Biochemist: What surface of the target, a bacterial methylase-associated X1 domain-containing protein, does this two-helix minibinder cover?

The target sequence is MFLSALDGFVASHSDVTLKPLEVDLVGQLPPKLRVYLYNATYPPGGRGMGEHKIQLIVPGQARNERGNFNSSGGRIPLLVGYRPDIKVFVLWDAEMYPDFAYSRNVQVLPETIYEAFAQGLGRQIRRLGSGQAEVVIAAEARQLSDAILERQKETLKRLFGAQG

The starting binder is NRRRRRKIGYLEAMLVNLEEIIGNLERKVERLRRREESGEGSEDTERVMRFLERQIRIKKRLFRRVLRALRRLRAQ

Co-folded model of the target and the binder:
């Protein structure tokens, strides 16, 4: 579904059965991406009613091992959740998730997803445990290319402002 | 510092991506310029070239901003 939502922009891609998915794009989109795609799920078993989430596990990560999103080979890592019934994608800021525990929960408000479904794009600011603010972007499938550009812009804006 | 090194890696990937975007735009402008020189151009060709040249300038400014931010992080 990710590749079909970018129809017309995909030059090539890695084997779709493997994760992460390496994608080469054309146009004004980032030409070299590494996509970590997850299903965004409503939590079972007593979690609060207002949250959708993904659980971070990268291929080969042992239960007691820390995971990372890889930028090697000049590929920008993209952290993506997908809710298939309404065809909405969620883009978190992958750079903000270093050394994550096995199955770390990453959340988005359902209102953000509904905003994307209703008007094409949705946006949320999350406060992480570090105190840093994360912009999370949601998009209906036909707006995914715009969402990727917005994701890149927001991550750069944060990194430009985080001159330490 | 692990956090600083990861920011560096991300910005390095951004530079690779921006360089490729700029190169692709520059090749498109050159193709249009050659068509114009061979008499195959139109009035619309010049408008398209101006638009692409503007995009190149925008992307080059962004490249320089990313490069400066990267250099500052490396100097820490």
């Amino acid at each position: 579904m990710f590749l079909s939502a970018l129809d017309g922009f995909v030059a090539s891609h890695s084997d779709v059965t493997l994760k992460p998915l390496e994608v080469d794009l054309v146009g004004q989109l980032p030409p070299k991406l590494r996509v970590y795609l997850y299903n965004a799920t409503y939590p079972p078993g007593g979690r609060g009613m207002g949250e959708h989430k993904i659980q971070l596990i990268v291929p080969g990560q042992a239960r007691n091992e820390r995971g990372n999103f890889n930028s090697s080979g000049g590929r920008i890592p993209l952290l993506v959740g997908y809710r298939p019934d309404i065809k909405v994608f969620v883009l978190w800021d992958a750079e903000m998730y270093p050394d994550f525990a096995y199955s770390r929960n990453v959340q988005v408000l359902p209102e953000t997803i509904y905003e994307a479904f209703a008007q094409g794009l949705g946006r949320q600011i999350r406060r992480l445990g570090s105190g840093q603010a994360e912009v999370v972007i949601a998009a209906e499938a036909r707006q995914l290319s715009d969402a990727i550009l917005e994701r890149q812009k927001e991550t750069l804006k944060r990194l430009f402002g985080a001159q330490g | 510092n692990r956090r600083r090194r990861r920011k560096i890696g991300y910005l390095e990937a951004m530079l690779v991506n921006l360089e490729e975007i700029i190169g692709n735009l520059e090749r498109k402008v050159e193709r249009l310029r050659r068509r114009e020189e061979s008499g195959e151009g139109s009035e619309d060709t010049e408008r398209v070239m101006r638009f692409l040249e503007r995009q190149i300038r925008i992307k080059k400014r962004l490249f320089r901003r990313v490069l400066r931010a990267l250099r500052r992080l490396r100097a820490q």

Structural biologist: It covers the hydrophobic face of a helix carrying target L156, L159 and F160, strand residues K32 and I76, and loops around P31, G74 and P98. Every structure and outcome here is predicted rather than measured. Each mutant is compared with the reference, the best design so far.

Biochemist: What does N17V with L62V do?

Structural biologist: The calculation strongly disfavors it. N17, in the binder's first helix, hydrogen-bonds to the backbone of target K32 and G74, while L62, in the second, rests against target L156 and F160. The mutant has no reliable placement. Valine cannot make those bonds, but either mutation could be responsible.

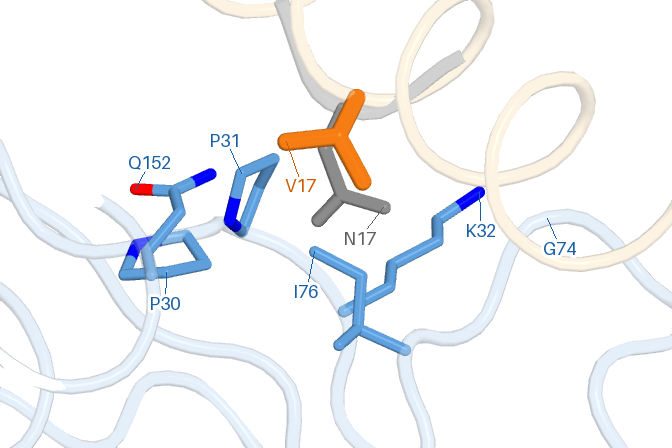
N17V near target P31, K32, G74 and I76, with the old side chain gray, the new one orange and target residues blue. The close-ups each come from a single predicted structure, whose polar contacts are dashed; the text counts only contacts that most of the models share.

Biochemist: And Y10R with N17F?

Structural biologist: Predicted affinity decreases. Y10, in the first helix, normally lies against target I76, P77, E95, T155 and L159. The binder now sits differently, and neither new side chain keeps a consistent contact.

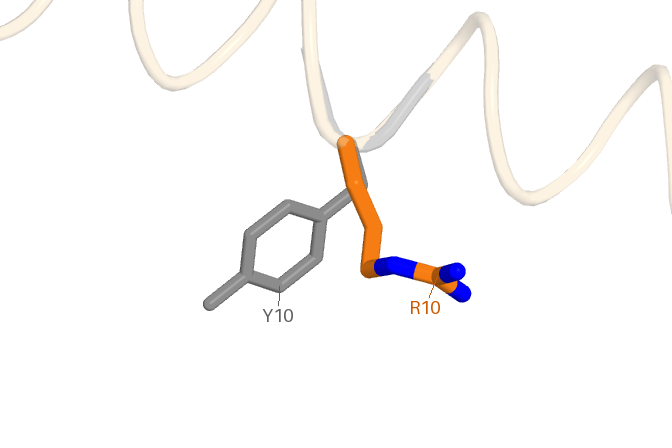
Y10R, with the old binder superimposed on the new pose.

Biochemist: What about L25F, further along that helix?

Structural biologist: Predicted affinity increases greatly, and this becomes the reference. Leucine only grazes target Q28, whereas phenylalanine lies against both G27 and Q28. Its broad ring probably covers that loop better.

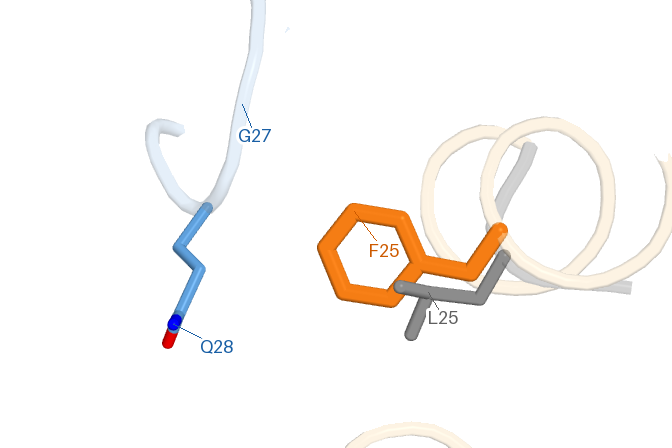
L25F beside target G27 and Q28.

Biochemist: How does N17E fare?

Structural biologist: It is heavily disfavored by the calculation, with no dependable binding position. Asparagine's amide both donates and accepts hydrogen bonds. Glutamate is longer, charged and unable to donate, which likely suits the backbone at target K32 and G74 poorly.

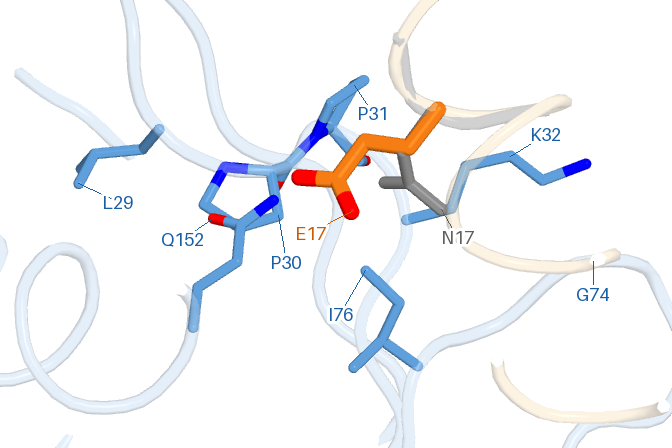
N17E laid onto the reference pose, near target P31, K32, G74 and I76.

Biochemist: And Y10R alone?

Structural biologist: Predicted affinity decreases sharply, and the binder finds no settled position. Flexible, charged arginine seems a poor substitute for a ring spanning target I76, P77 and L159. The contacts don't explain why the earlier double mutant suffers less against its own reference.

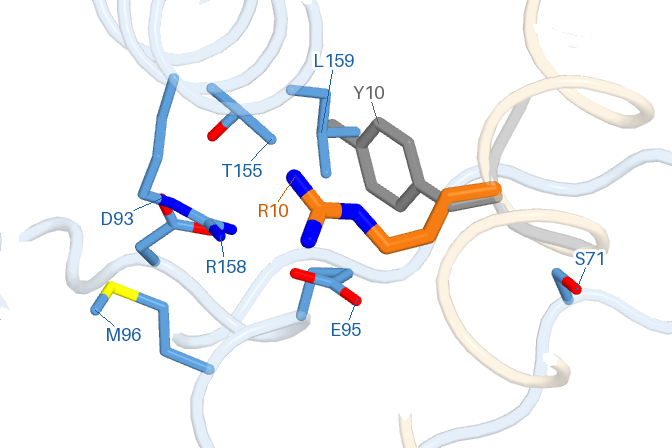
Y10R laid onto the reference pose, near target E95, T155 and L159.

Biochemist: What happens with R3Y and N17W?

Structural biologist: The calculation strongly disfavors the pair. R3, near the binder's N-terminus, only brushes target E95 and P98, while tryptophan replaces N17's backbone bonding with bulk. No convincing complex emerges. I suspect position 17, though R3Y is not isolated.

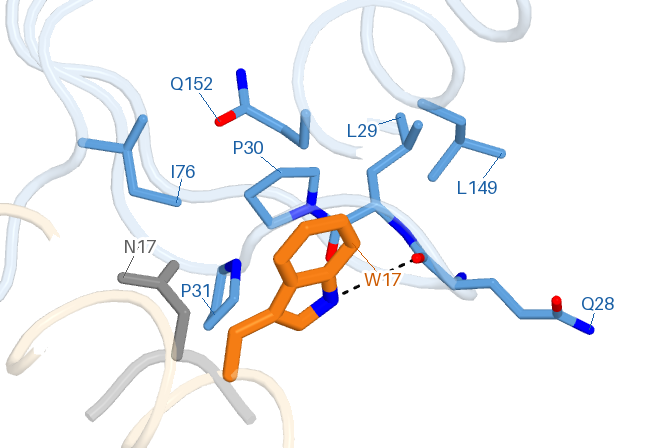
N17W near target P30, P31, I76 and Q152.

Biochemist: What about A69F, in the second helix?

Structural biologist: Predicted affinity is essentially unchanged, so alanine stays. It already meets target F160, and phenylalanine also reaches L159. There is apparently room for a ring but little reward.

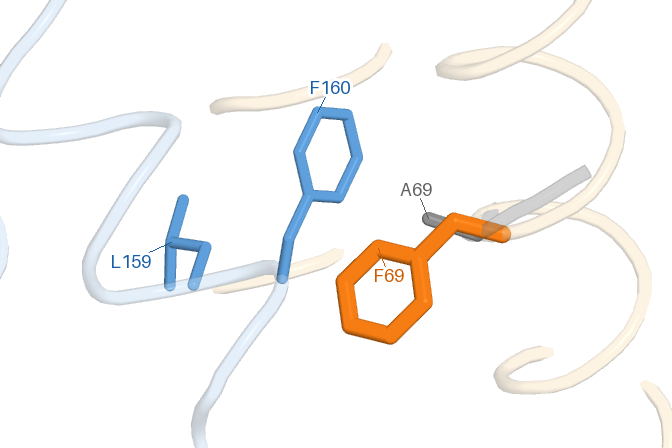
A69F beside target L159 and F160.

Biochemist: And E20Q with K59H?

Structural biologist: The calculation neither favors nor disfavors them. Glutamine keeps glutamate's contact with target P31 and adds K32, while histidine, in the second helix, loses lysine's faint contact with target Q28. Neither original charge looks essential, but the reference stands.

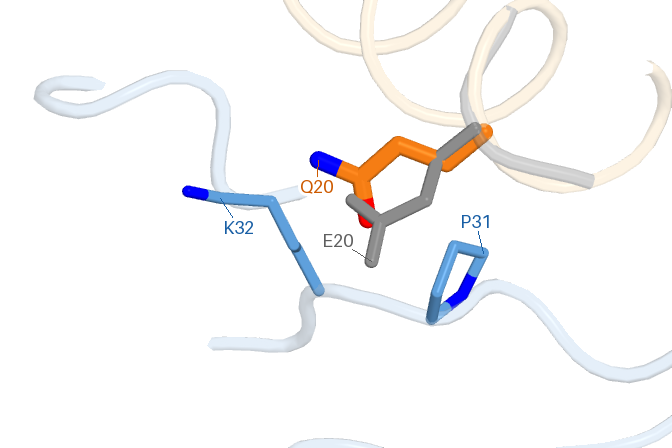
E20Q beside target P31 and K32.

Biochemist: How about N17Y with R65W?

Structural biologist: There is a large decrease in predicted affinity, and no trustworthy placement. Tyrosine probably cannot reproduce N17's close fit to the target backbone. R65, in the second helix, normally leans on target F160, and its share of the loss is unknown.

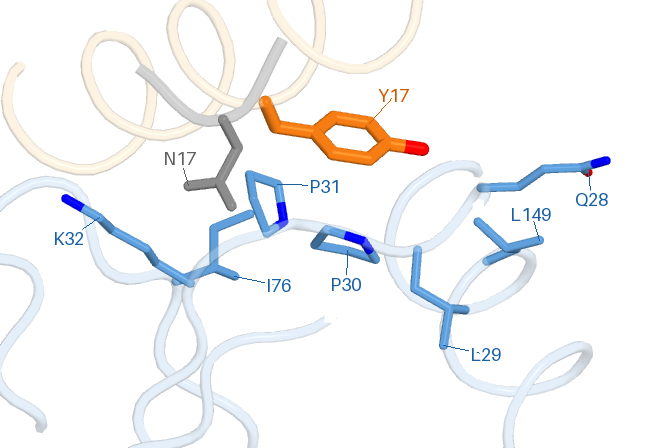
N17Y near target P31, K32 and I76.

Biochemist: What does N17I do by itself?

Structural biologist: It is strongly disfavored by the calculation, again without a clear binding position. Isoleucine might seem suited to target P31 and I76, but its side chain cannot hydrogen-bond. Together with N17E, this suggests the site needs a compact amide.

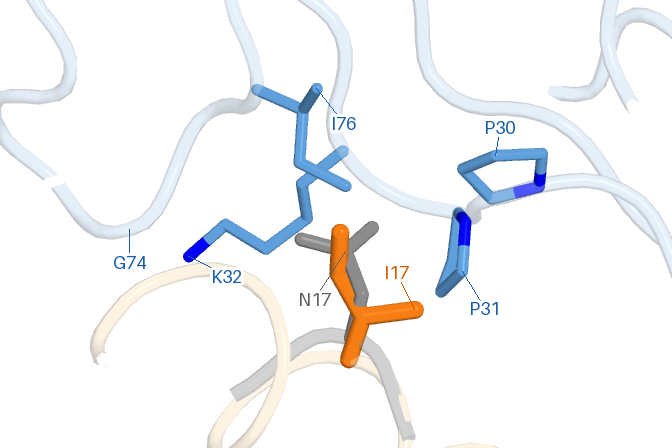
N17I laid onto the reference pose, near target P31, K32, G74 and I76.

Biochemist: And Q55M, in the second helix?

Structural biologist: Predicted affinity holds steady, and Q55 stays. Both side chains merely skim target Q28, so polarity probably matters little at this edge.

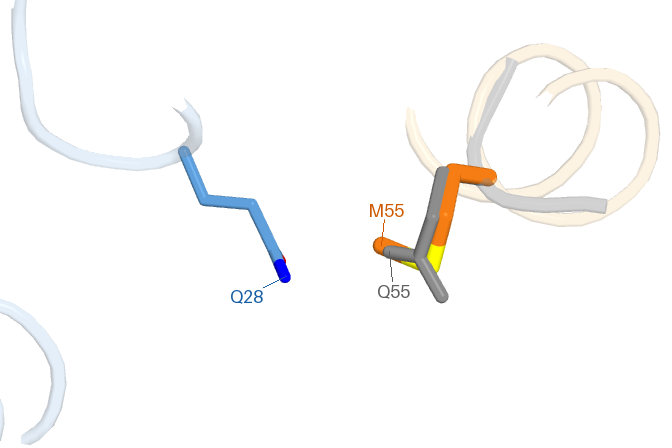
Q55M beside target Q28.

Biochemist: What about L11V, in the first?

Structural biologist: Predicted affinity decreases. Leucine touches target L159, whereas valine meets F160. Binder A13 gains target R75, but L62 and R65 lose target F160, and F25 loses target G27. The shorter, branched side chain may shift how both helices sit, so L11 remains.

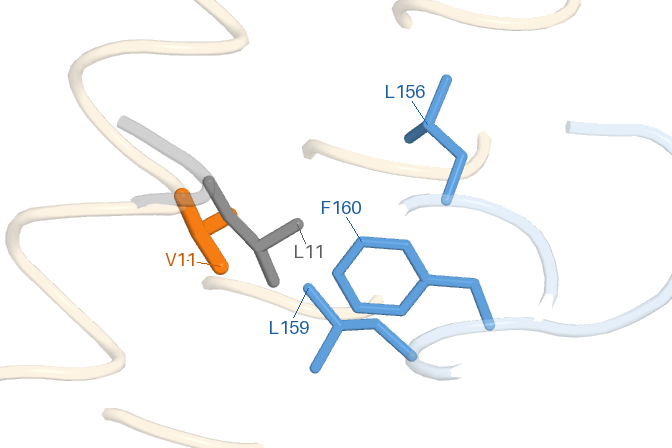
L11V near target L156, L159 and F160.

Biochemist: How do V16L and K59R do together?

Structural biologist: The calculation is indifferent, so neither is kept. Leucine has less contact with target G74 than valine does, and arginine, like lysine, hardly reaches target Q28. Binder E20 gains a salt bridge to target K32, and I21 meets target Q28, with no net benefit.

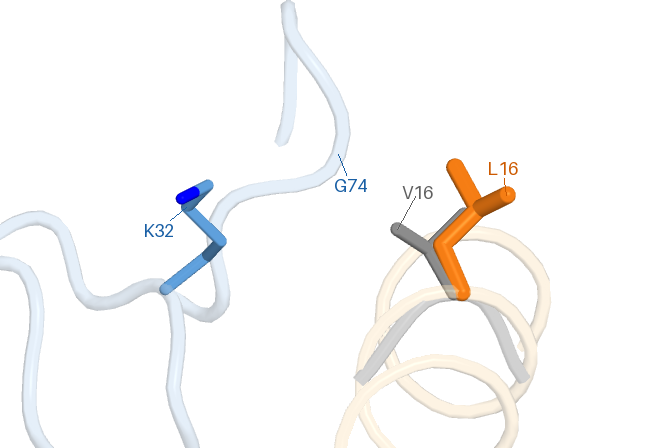
V16L near target K32 and G74.

Biochemist: And R6H, early in the first helix?

Structural biologist: It is favored by the calculation and joins L25F in the reference. Arginine hydrogen-bonds to target N68 and the F69 backbone. Histidine instead bonds to the backbone of target A94 and E95, lying against E95 and retaining P98. The compact ring may seat this end better: binder R3, K7 and A13 gain contacts, although Y10 and L11 lose target L159, and M14 loses target I76.

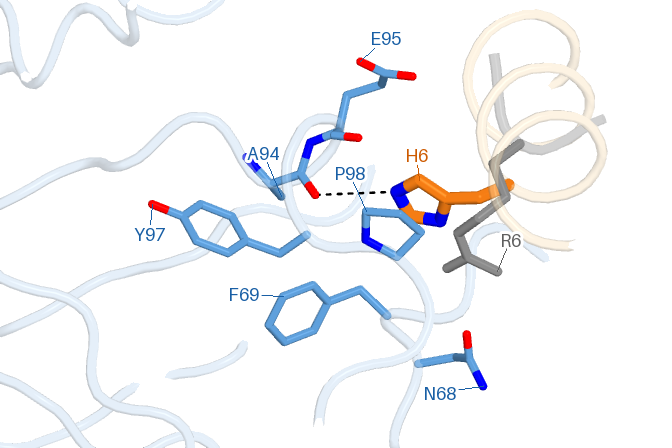
R6H among target N68, F69, A94, E95 and P98.

Biochemist: What does E20G do?

Structural biologist: Predicted affinity hardly moves, and E20 stays. Glycine gives up most of the contact with target P31, while binder N17 gains target P30 and I21 gains target Q28 and L29. The side chain seems dispensable, or those contacts compensate.

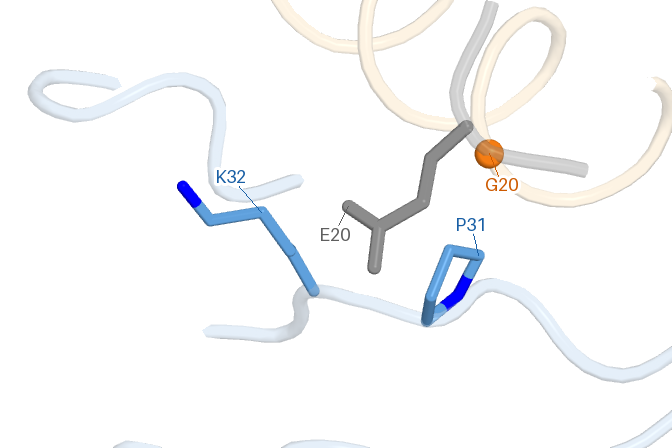
E20G near target P31 and K32.

Biochemist: And I21Q with L62D?

Structural biologist: Predicted affinity increases, and both are kept. Isoleucine touches target P31, whereas glutamine lies along L29, P30 and P31 and hydrogen-bonds to Q152 and the Q28 backbone. Aspartate retains leucine's contact with target L156. Binder M14 gains target I76 and Q152, though H6 loses its bond to target A94. Glutamine bridging loop and helix is a plausible explanation, but neither mutation is tested alone.

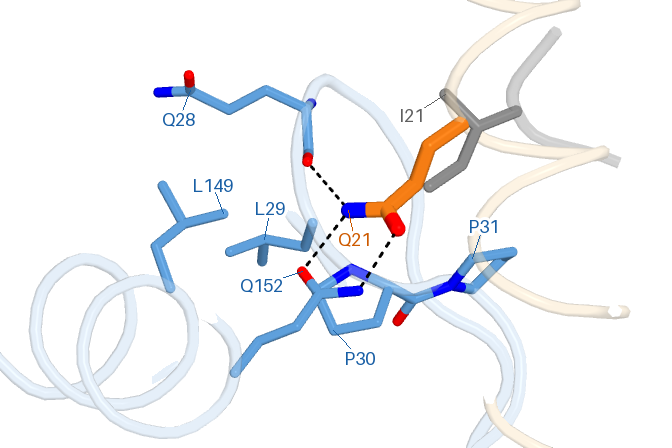
I21Q among target Q28, L29, P30, P31 and Q152.

Biochemist: Which design is best overall?

Structural biologist: The one carrying R6H, I21Q, L25F and L62D. Its interface is confidently modelled, and the calculation strongly favors it over the start.

Its sequence is NRRRRHKIGYLEAMLVNLEEQIGNFERKVERLRRREESGEGSEDTERVMRFLERQIRIKKRDFRRVLRALRRLRAQ

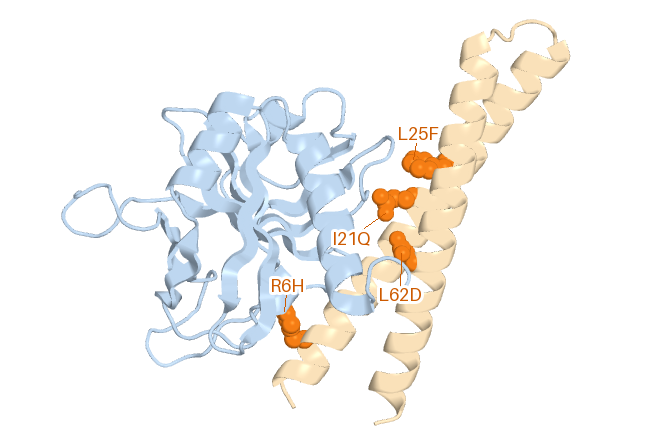
The final complex, with the target pale blue, the binder pale orange and the changed side chains as orange spheres.

Biochemist: So what does this target want from a binder?

Structural biologist: The predictions favor a first helix that pairs rings with well-placed hydrogen bonds. They favor asparagine at 17 for the backbone of target K32 and G74, tyrosine at 10 over target I76 and P77, phenylalanine at 25 against target Q28, and histidine at 6 beside target E95 and P98. Glutamine at 21, reaching target Q28 and Q152, is favored together with aspartate at 62. Binder M14 covers target I76 and L156, while R65, V66 and A69 cover target F160.

The mutations tried at binder positions 16, 20, 55, 59 and 69 make little predicted difference. The calculation disfavors arginine at 10, valine at 11 and, most consistently, every mutant that replaces N17.